User: How can a binder grip a surface made mostly of loops, where a few oily side chains sit among many charged ones that prefer water? My target is a bacterial xylose isomerase-like TIM barrel domain-containing protein.

Target sequence: MERNMNRRNLLQMLPAAVAAGSLPLGAAPKIDTSAGFRLGVATYSLRGFLRPKAIEMLKVLDVESISLKEFHAKIKSDPAEWAQARKDCEAAGLRIASVGNITMTVDNDEEIELNFKYAQALGAEGIVMAPTVAVLPRIEKYVKKYNIKAMIHNHGPEDKNFPTPQSVLDAVKNMDERMGCCIDVGHTVRTGADVLESIKSAGKRLHDFHMKDLRDLSDKASQCEVGDGKIPVPAMFKLLRQVKYKGNVNLEYEINLKDPLPGMVKSFAYMRGVLAGMQA

Starting minibinder, 92 residues: MTKKEKEKKERIEKIFEKAAKVMKESNKEKNLKYMYAVAAAVDEFKENGDFNEEPVDLFLELMEVYIEESDNKEKKKELKKLYKKLKKVKKE

Predicted complex (target, then binder):
């Protein structure tokens, strides 16, 4: 009696114990996170649409994570509008990983802190930003106060403050570790900097990505769907897995303002294909 | 900011103001479908235009949309002239 009861309970639990390991039997991890980092969208890609339509388009892309641009939640508004924007995104299954890009050129507590209140209200982990070097100490103050990362975005050879990821690293090397970079891969390669080396150098200060592709690495007008250009996406994704990057890789699609969705679908299909191949 | 950089910024701001007015008039029957983005590009440029060229690039992109969609030949022609002027000033 005791042996049969223990044996029966054990047999009934064996499939459950196996299935309860990490995932149910027959279910695979979502491909967008299969390498440990998360594919997402920088909603600047949807700059031609108000928030409701942008959310519909994000649902078509089947994304769960975004970097939210001011077009979709106005900074100079009120906390009720911020709360509504957050509710709308969450109701659609969208996680607001970051906000931005936000330019920060005025070294003033009230103006800098506003951006942190905004990011906090939206539930963001970080702010993608374009600061001047002079404002960085004040930004660091609010990074510490709010526990929100500064994700400093490089803008290529035209940027007087941060042309490359290395220029960000140089500027923040003696600051809080939450002061780091959002690597824009397109602007990086336009300076002649190597994206793979930039990833390695950033280390623990790598907080975010703006992902895009270029047919001509010296020409920002040559932007194309991810996979059609010369940026080494498979090598990048393999390296990000190797260094255990856990942040977002956000598509920033700057083509075809009126109808970006077909190109974004193609770009996600490519990136998801790379991730699927890495699992093999 | 140098005297030349300040003059360039002021020239771009004037072009933005003229083009935004034409775009608003071209889109009277609605809906100002893209006018929030136009206003945001203008505001960002006024605050940060000497910092980077992203607001100018966005504004040029918005002008392209209005040029393509306009049914008013005179406003389309005016926007095309302002577009060419803005591209030229940007490169200076």
């Amino acid at each position: 009696m005791e042996r049969n009861m223990n044996r029966r309970n054990l047999l009934q639990m064996l499939p459950a114990a196996v299935a309860a390991g990490s995932l149910p039997l027959g279910a695979a991890p979502k491909i967008d996170t299969s390498a440990g980092f998360r594919l997402g969208v920088a909603t600047y890609s949807l700059r031609g649409f108000l928030r409701p339509k942008a959310i519909e388009m994000l649902k078509v892309l089947d994304v769960e994570s975004i970097s939210l641009k001011e077009f979709h939640a106005k900074i100079k508004s009120d906390p009720a509008e911020w709360a509504q924007a957050r509710k709308d995104c969450e109701a659609a299954g969208l996680r607001i990983a970051s906000v931005g890009n936000i330019t920060m050129t005025v070294d003033n507590d009230e103006e800098i802190e506003l951006n942190f209140k905004y990011a906090q209200a939206l539930g963001a982990e970080g702010i993608v930003m374009a600061p001047t070097v002079a404002v960085l100490p004040r930004i660091e103050k609010y990074v510490k106060k709010y526990n929100i990362k500064a994700m400093i975005h490089n803008h290529g050879p035209e940027d007087k403050n941060f042309p490359t990821p290395q220029s960000v690293l140089d500027a923040v090397k003696n600051m809080d570790e939450r002061m780091g970079c959002c690597i824009d891969v397109g602007h990086t390669v336009r300076t002649g900097a190597d994206v793979l080396e930039s990833i390695k150098s950033a280390g623990k200060r790598l907080h975010d990505f703006h992902m895009k592709d270029l047919r001509d690495l010296s020409d920002k007008a040559s932007q194309c769907e991810v996979g059609d250009g010369k940026i080494p996406v498979p090598a990048m994704f393999k390296l990000l897995r190797q260094v255990k990057y856990k942040g977002n890789v956000n598509l920033e699609y700057e083509i075809n303002l009126k109808d970006p969705l077909p190109g974004m679908v193609k770009s996600f299909a490519y990136m998801r294909g790379v991730l699927a191949g890495m699992q093999a | 900011m140098t005297k030349k950089e300040k003059e360039k910024k002021e020239r771009i701001e004037k072009i933005f103001e003229k083009a935004a007015k034409v775009m608003k008039e071209s889109n009277k029957e609605k809906n100002l479908k893209y006018m929030y983005a136009v206003a945001a590009a203008v505001d960002e440029f006024k605050e940060n235009g000497d910092f980077n060229e992203e607001p100018v690039d966005l504004f040029l992109e918005l002008m392209e949309v209005y040029i393509e969609e306009s049914d008013n030949k005179e406003k389309k022609k005016e926007l095309k002239k302002l577009y060419k002027k803005l591209k030229k000033v940007k490169k200076e």

Expert: It has to cover nonpolar patches while leaving charges paired or solvated. In the starting design, binder Y36, A40 and L58 lie against target F71, while binder D57, E61 and E69 form salt bridges with target K220, R47 and K258, respectively. All structures and binding effects here are computed, not measured. Each variant is compared with the reference, the best design so far.

User: If A40F and L58V are made together, is the predicted binder stronger or weaker?

Expert: Weaker. Both original residues touch target F71, and binder L58 also meets target R47. The variant has no reliable pose, so contacts cannot explain the loss, and this pair alone cannot assign blame.

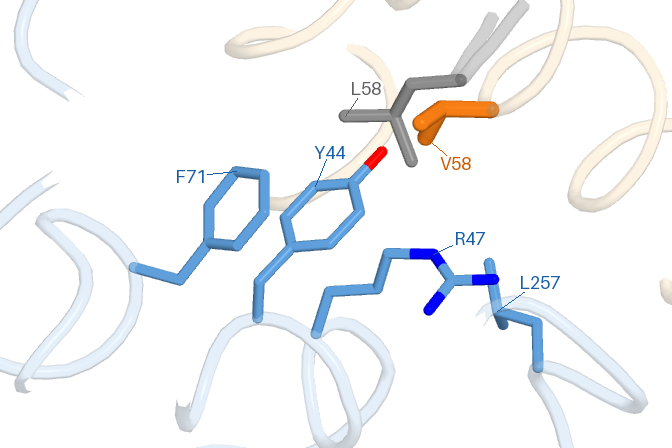
Binder L58V near target Y44, R47, F71 and L257, with the old side chain gray, the new one orange and target residues blue. Here and below, any dashes link polar atoms that lie close in one sampled model; the discussion ignores those that don't recur across predictions.

User: Does E47D weaken predicted binding?

Expert: No, binding looks unaffected, and the reference stays. Either acid on helix 2 only grazes target K76 and T105, so shortening it probably sacrifices little.

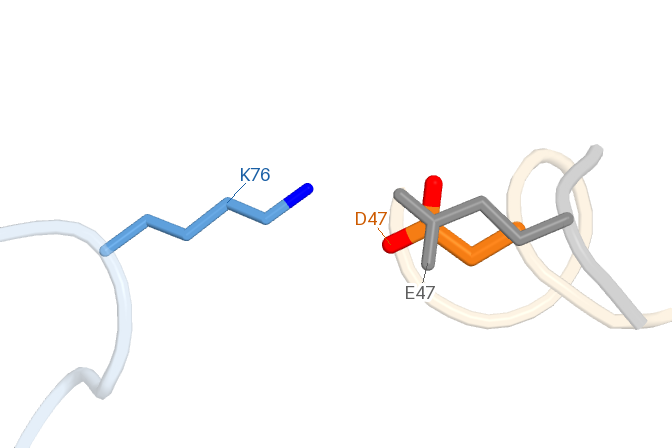
Binder E47D beside target K76.

User: Suppose I say L62I impairs recognition of the target. True?

Expert: Not true; predicted recognition stays steady. Both isomers rest against target L257 from helix 3, apparently offering similar nonpolar surface. The reference keeps leucine.

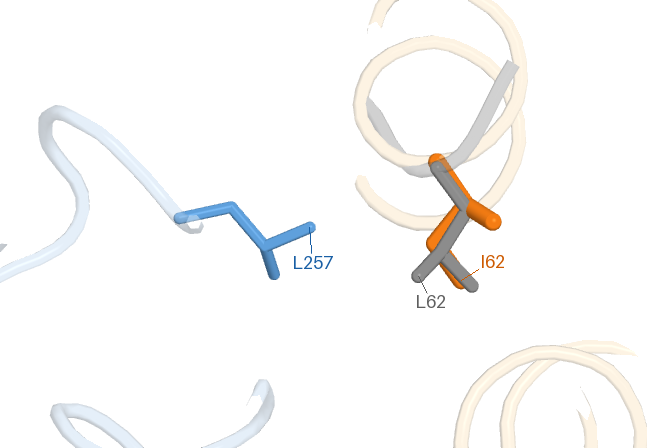
Binder L62I beside target L257.

User: Good or bad for binding: L58M?

Expert: Bad, by prediction. Methionine meets target R47 and F71 as leucine does. Elsewhere, binder E47 gains contact with target K76, but binder F51 loses target T132 and N161, and binder E68 loses its salt bridge to target K258. The longer, more flexible chain may shift how the binder sits.

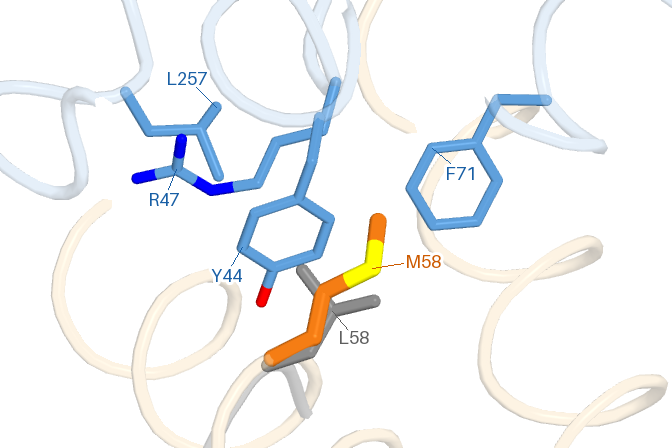
Binder L58M among target Y44, R47, F71 and L257.

User: With D50Y and V65L, is expected binding increased, decreased or unchanged?

Expert: Decreased, sharply. In the reference, binder loop residue D50 brushes target K160, and binder V65 on helix 3 leans on target K258. The variant cannot be placed with confidence, so whether lost charge or added bulk matters remains open.

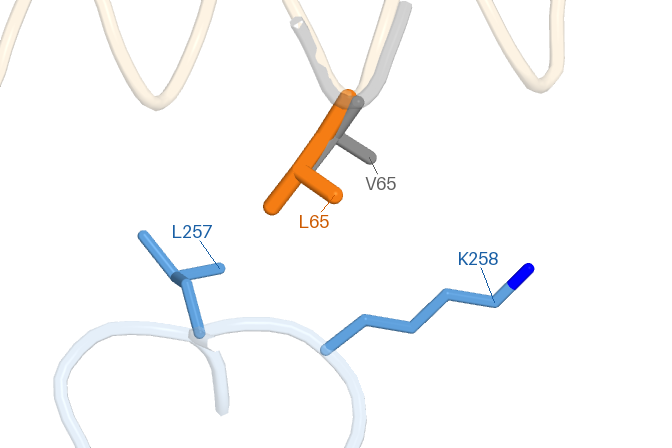
Binder V65L near target L257 and K258.

User: Would you expect K33E to give a stronger or weaker binder?

Expert: Stronger in the prediction, making this the reference. The loop lysine only skims target G48, whereas glutamate settles against target L50. No new salt bridge appears, so the benefit may come from a closer fit.

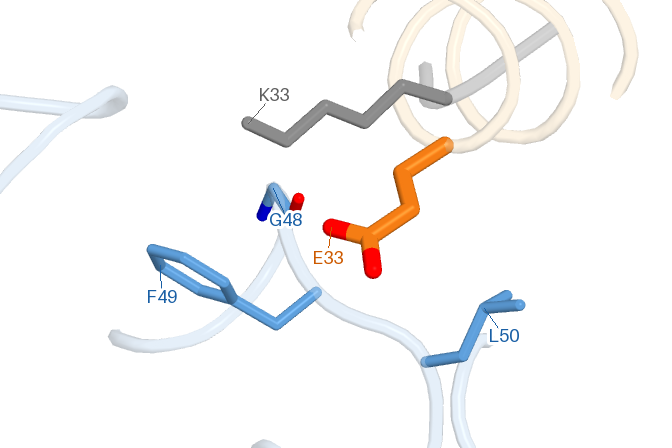
Binder K33E near target G48, F49 and L50.

User: Does A37L weaken binding?

Expert: No, it is predicted to strengthen it, and it is carried forward. Alanine on helix 2 scarcely reaches target R47, while leucine contacts both target R47 and F71. It plausibly fills space between the arginine's hydrocarbon stem and the aromatic ring.

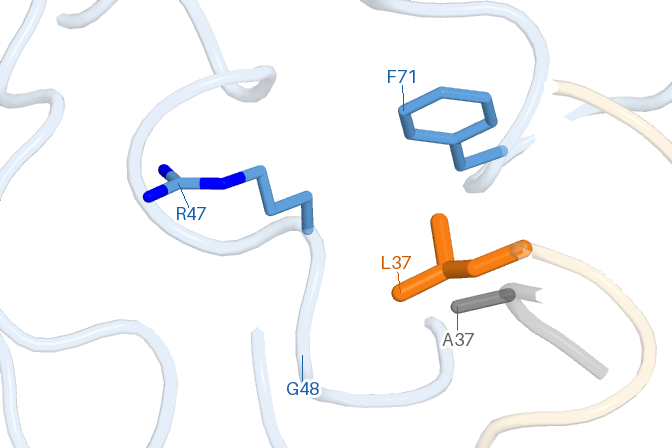
Binder A37L near target R47, G48 and F71.

User: E47R would impair recognition. True?

Expert: True, predicted recognition is severely impaired. The binder's glutamate lightly touches target K76, T103 and T105. Arginine gains a salt bridge to target E70 and a backbone hydrogen bond to target T105, which do not explain the loss. A positive charge near target K76 is one possible cost.

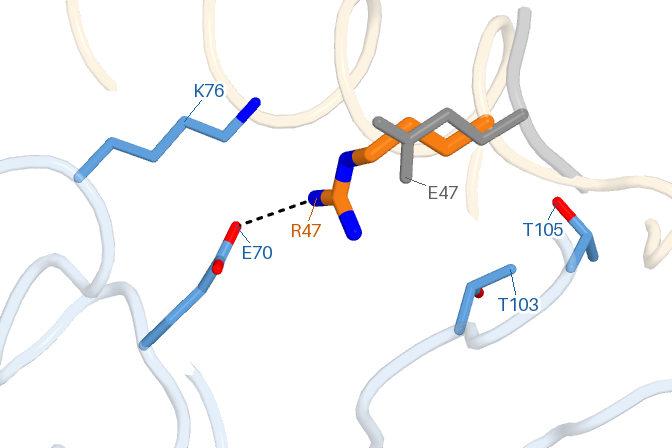
Binder E47R among target E70, K76, T103 and T105.

User: Are N52R and E61R together good or bad for binding?

Expert: Very bad, as modelled. In the reference, binder loop residue N52 touches target H155, while binder E61 pairs with target R47 and lies against target L257. No dependable pose emerges for the variant. Putting a positive charge opposite target R47 could cause repulsion, but neither mutation is isolated.

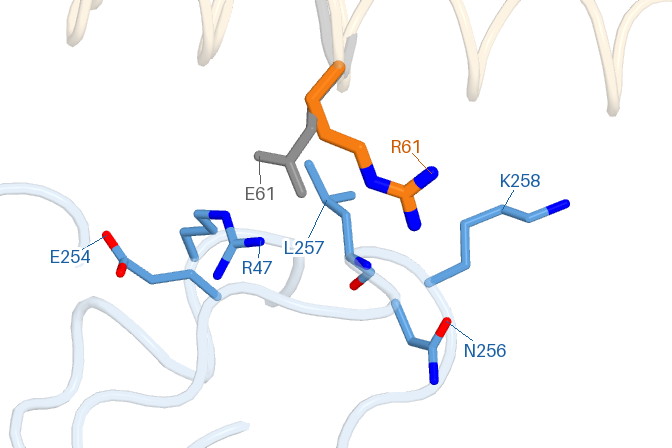
Binder E61R, laid onto the earlier design's pose, near target R47, E254, N256, L257 and K258.

User: Classify the effect of L37W on binding: increased, decreased or unchanged?

Expert: Greatly decreased, the prediction says. Tryptophan keeps contact with target R47, hydrogen bonds to its backbone and reaches target G48 and F49, but gives up target F71. Despite some new packing elsewhere, hydrogen bonds to target T103 and H155 vanish, as does binder E68's salt bridge to target K258. Leucine seems to fit a space that alanine underfills and tryptophan overflows.

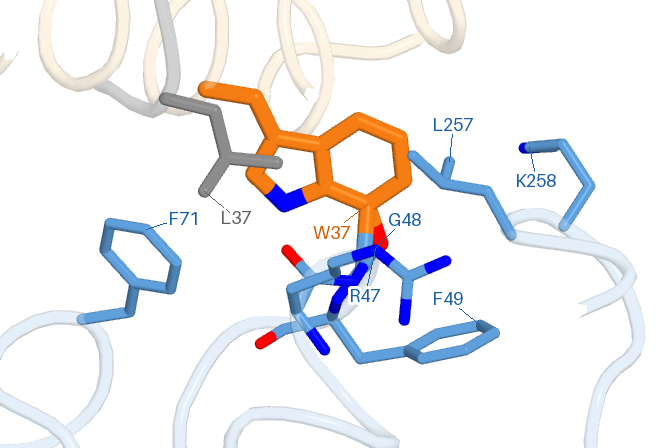
Binder L37W among target R47, G48, F49, F71, L257 and K258.

User: If A40F is made alone, is the result stronger or weaker?

Expert: Stronger, as computed, and it joins the reference. Alanine on helix 2 touches only target F71; phenylalanine covers target E70 too, probably burying more surface beside the target's ring. The earlier pair containing this mutation fared worse, though on a different background.

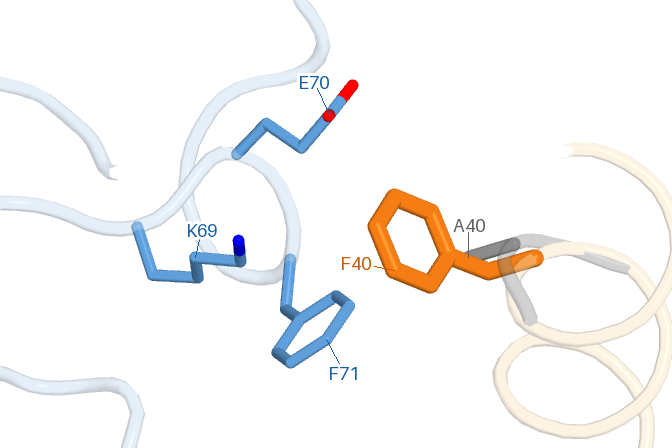
Binder A40F near target K69, E70 and F71.

User: Does L58V alone weaken binding?

Expert: Yes, it is predicted to. In this reference, binder L58 lightly touches target Y44, R47, F71 and L257, whereas valine sits against Y44 alone. Other contacts rearrange: binder N52 trades target H155 for T103, binder E53 leaves target E158, and binder E47 pairs with target K76. Since methionine also fares worse, leucine's shape may help seat helix 3.

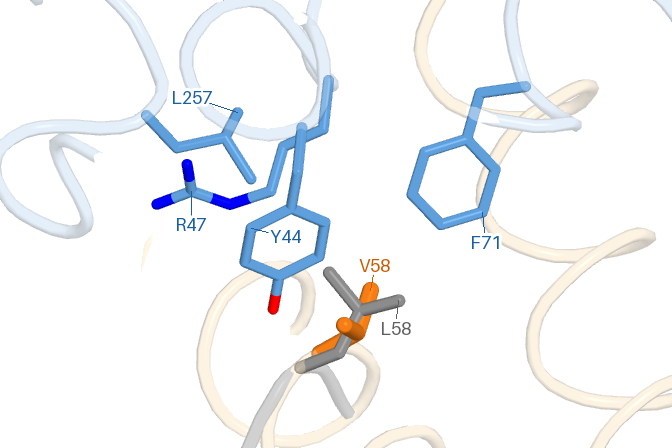
Binder L58V among target Y44, R47, F71 and L257.

User: G49P with D50E would impair recognition. True?

Expert: True, and the predicted loss is large. Binder G49 has no lasting contact, and proline just grazes target T105. Binder position 50 goes from brushing target K160 to hydrogen bonding with target N161. However, neighbouring binder F51 loses target T105 and T132. Proline may restrict a loop that needs glycine's freedom, though the two effects cannot be separated.

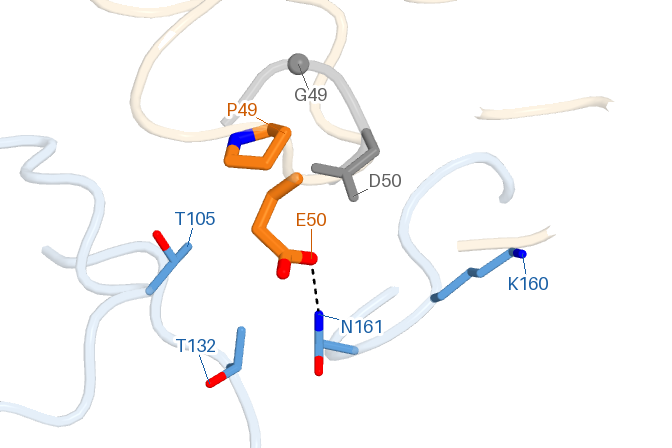
Binder G49P and D50E near target T105, T132, K160 and N161.

User: Good or bad for binding: L32I with Y34P?

Expert: Good, by prediction, and both are kept. Binder L32 has no stable contact, while I32 makes a backbone hydrogen bond to target K258. Binder Y34 lies against target G48 and L257; proline merely skims G48. Binder Y36 gains hydrogen bonds to the backbone of target R47 and F49, and binder F51 reaches target T103, although some contacts go, including binder E33's with target L50. The pair may reshape the loop before helix 2, but neither earns credit alone.

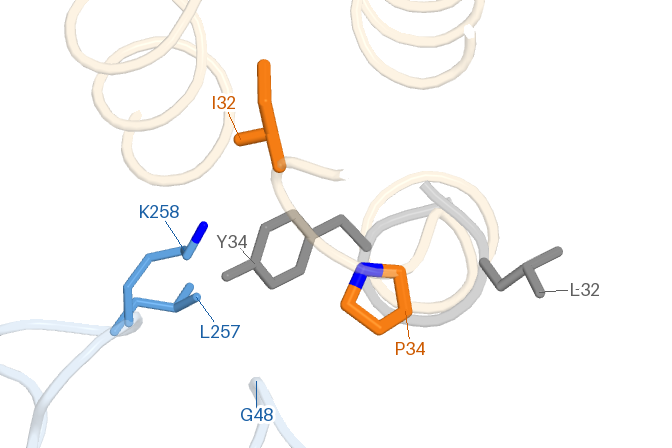
Binder L32I and Y34P near target G48, L257 and K258.

User: Which design is best overall?

Expert: The one carrying L32I, K33E, Y34P, A37L and A40F. Its predicted binding is far better than the start's, and its interface is confidently modelled.

Its sequence: MTKKEKEKKERIEKIFEKAAKVMKESNKEKNIEPMYLVAFAVDEFKENGDFNEEPVDLFLELMEVYIEESDNKEKKKELKKLYKKLKKVKKE

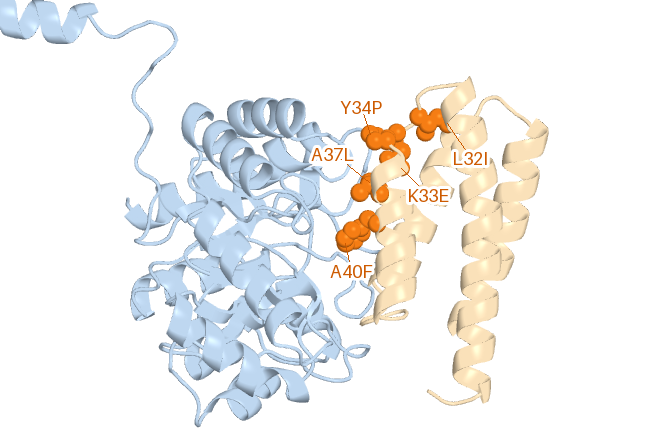
The whole final complex, with the target pale blue, the binder pale orange and side chains that differ from the start as orange spheres.

User: What does this target want from a binder?

Expert: The predictions favor well-sized nonpolar side chains around target F71: leucine at binder position 37, phenylalanine at 40, and tyrosine at 36, which also hydrogen bonds to the target backbone. They favor leucine at binder 58 and the I32 and P34 pair, while binder 62 accepts leucine or isoleucine.

In the best model, binder F51 covers a second patch at target T103, T105, A130 and T132, with binder N48 and N52 hydrogen bonding to target T105 and H155. Acids at binder 57, 61 and 69 meet target K220, R47 and K258.

On the binder, the predictions argue against tryptophan at 37, arginine at 47, and methionine or valine at 58. They also disfavor D50Y with V65L, N52R with E61R, and G49P with D50E, pairs that each alter the loop carrying binder F51.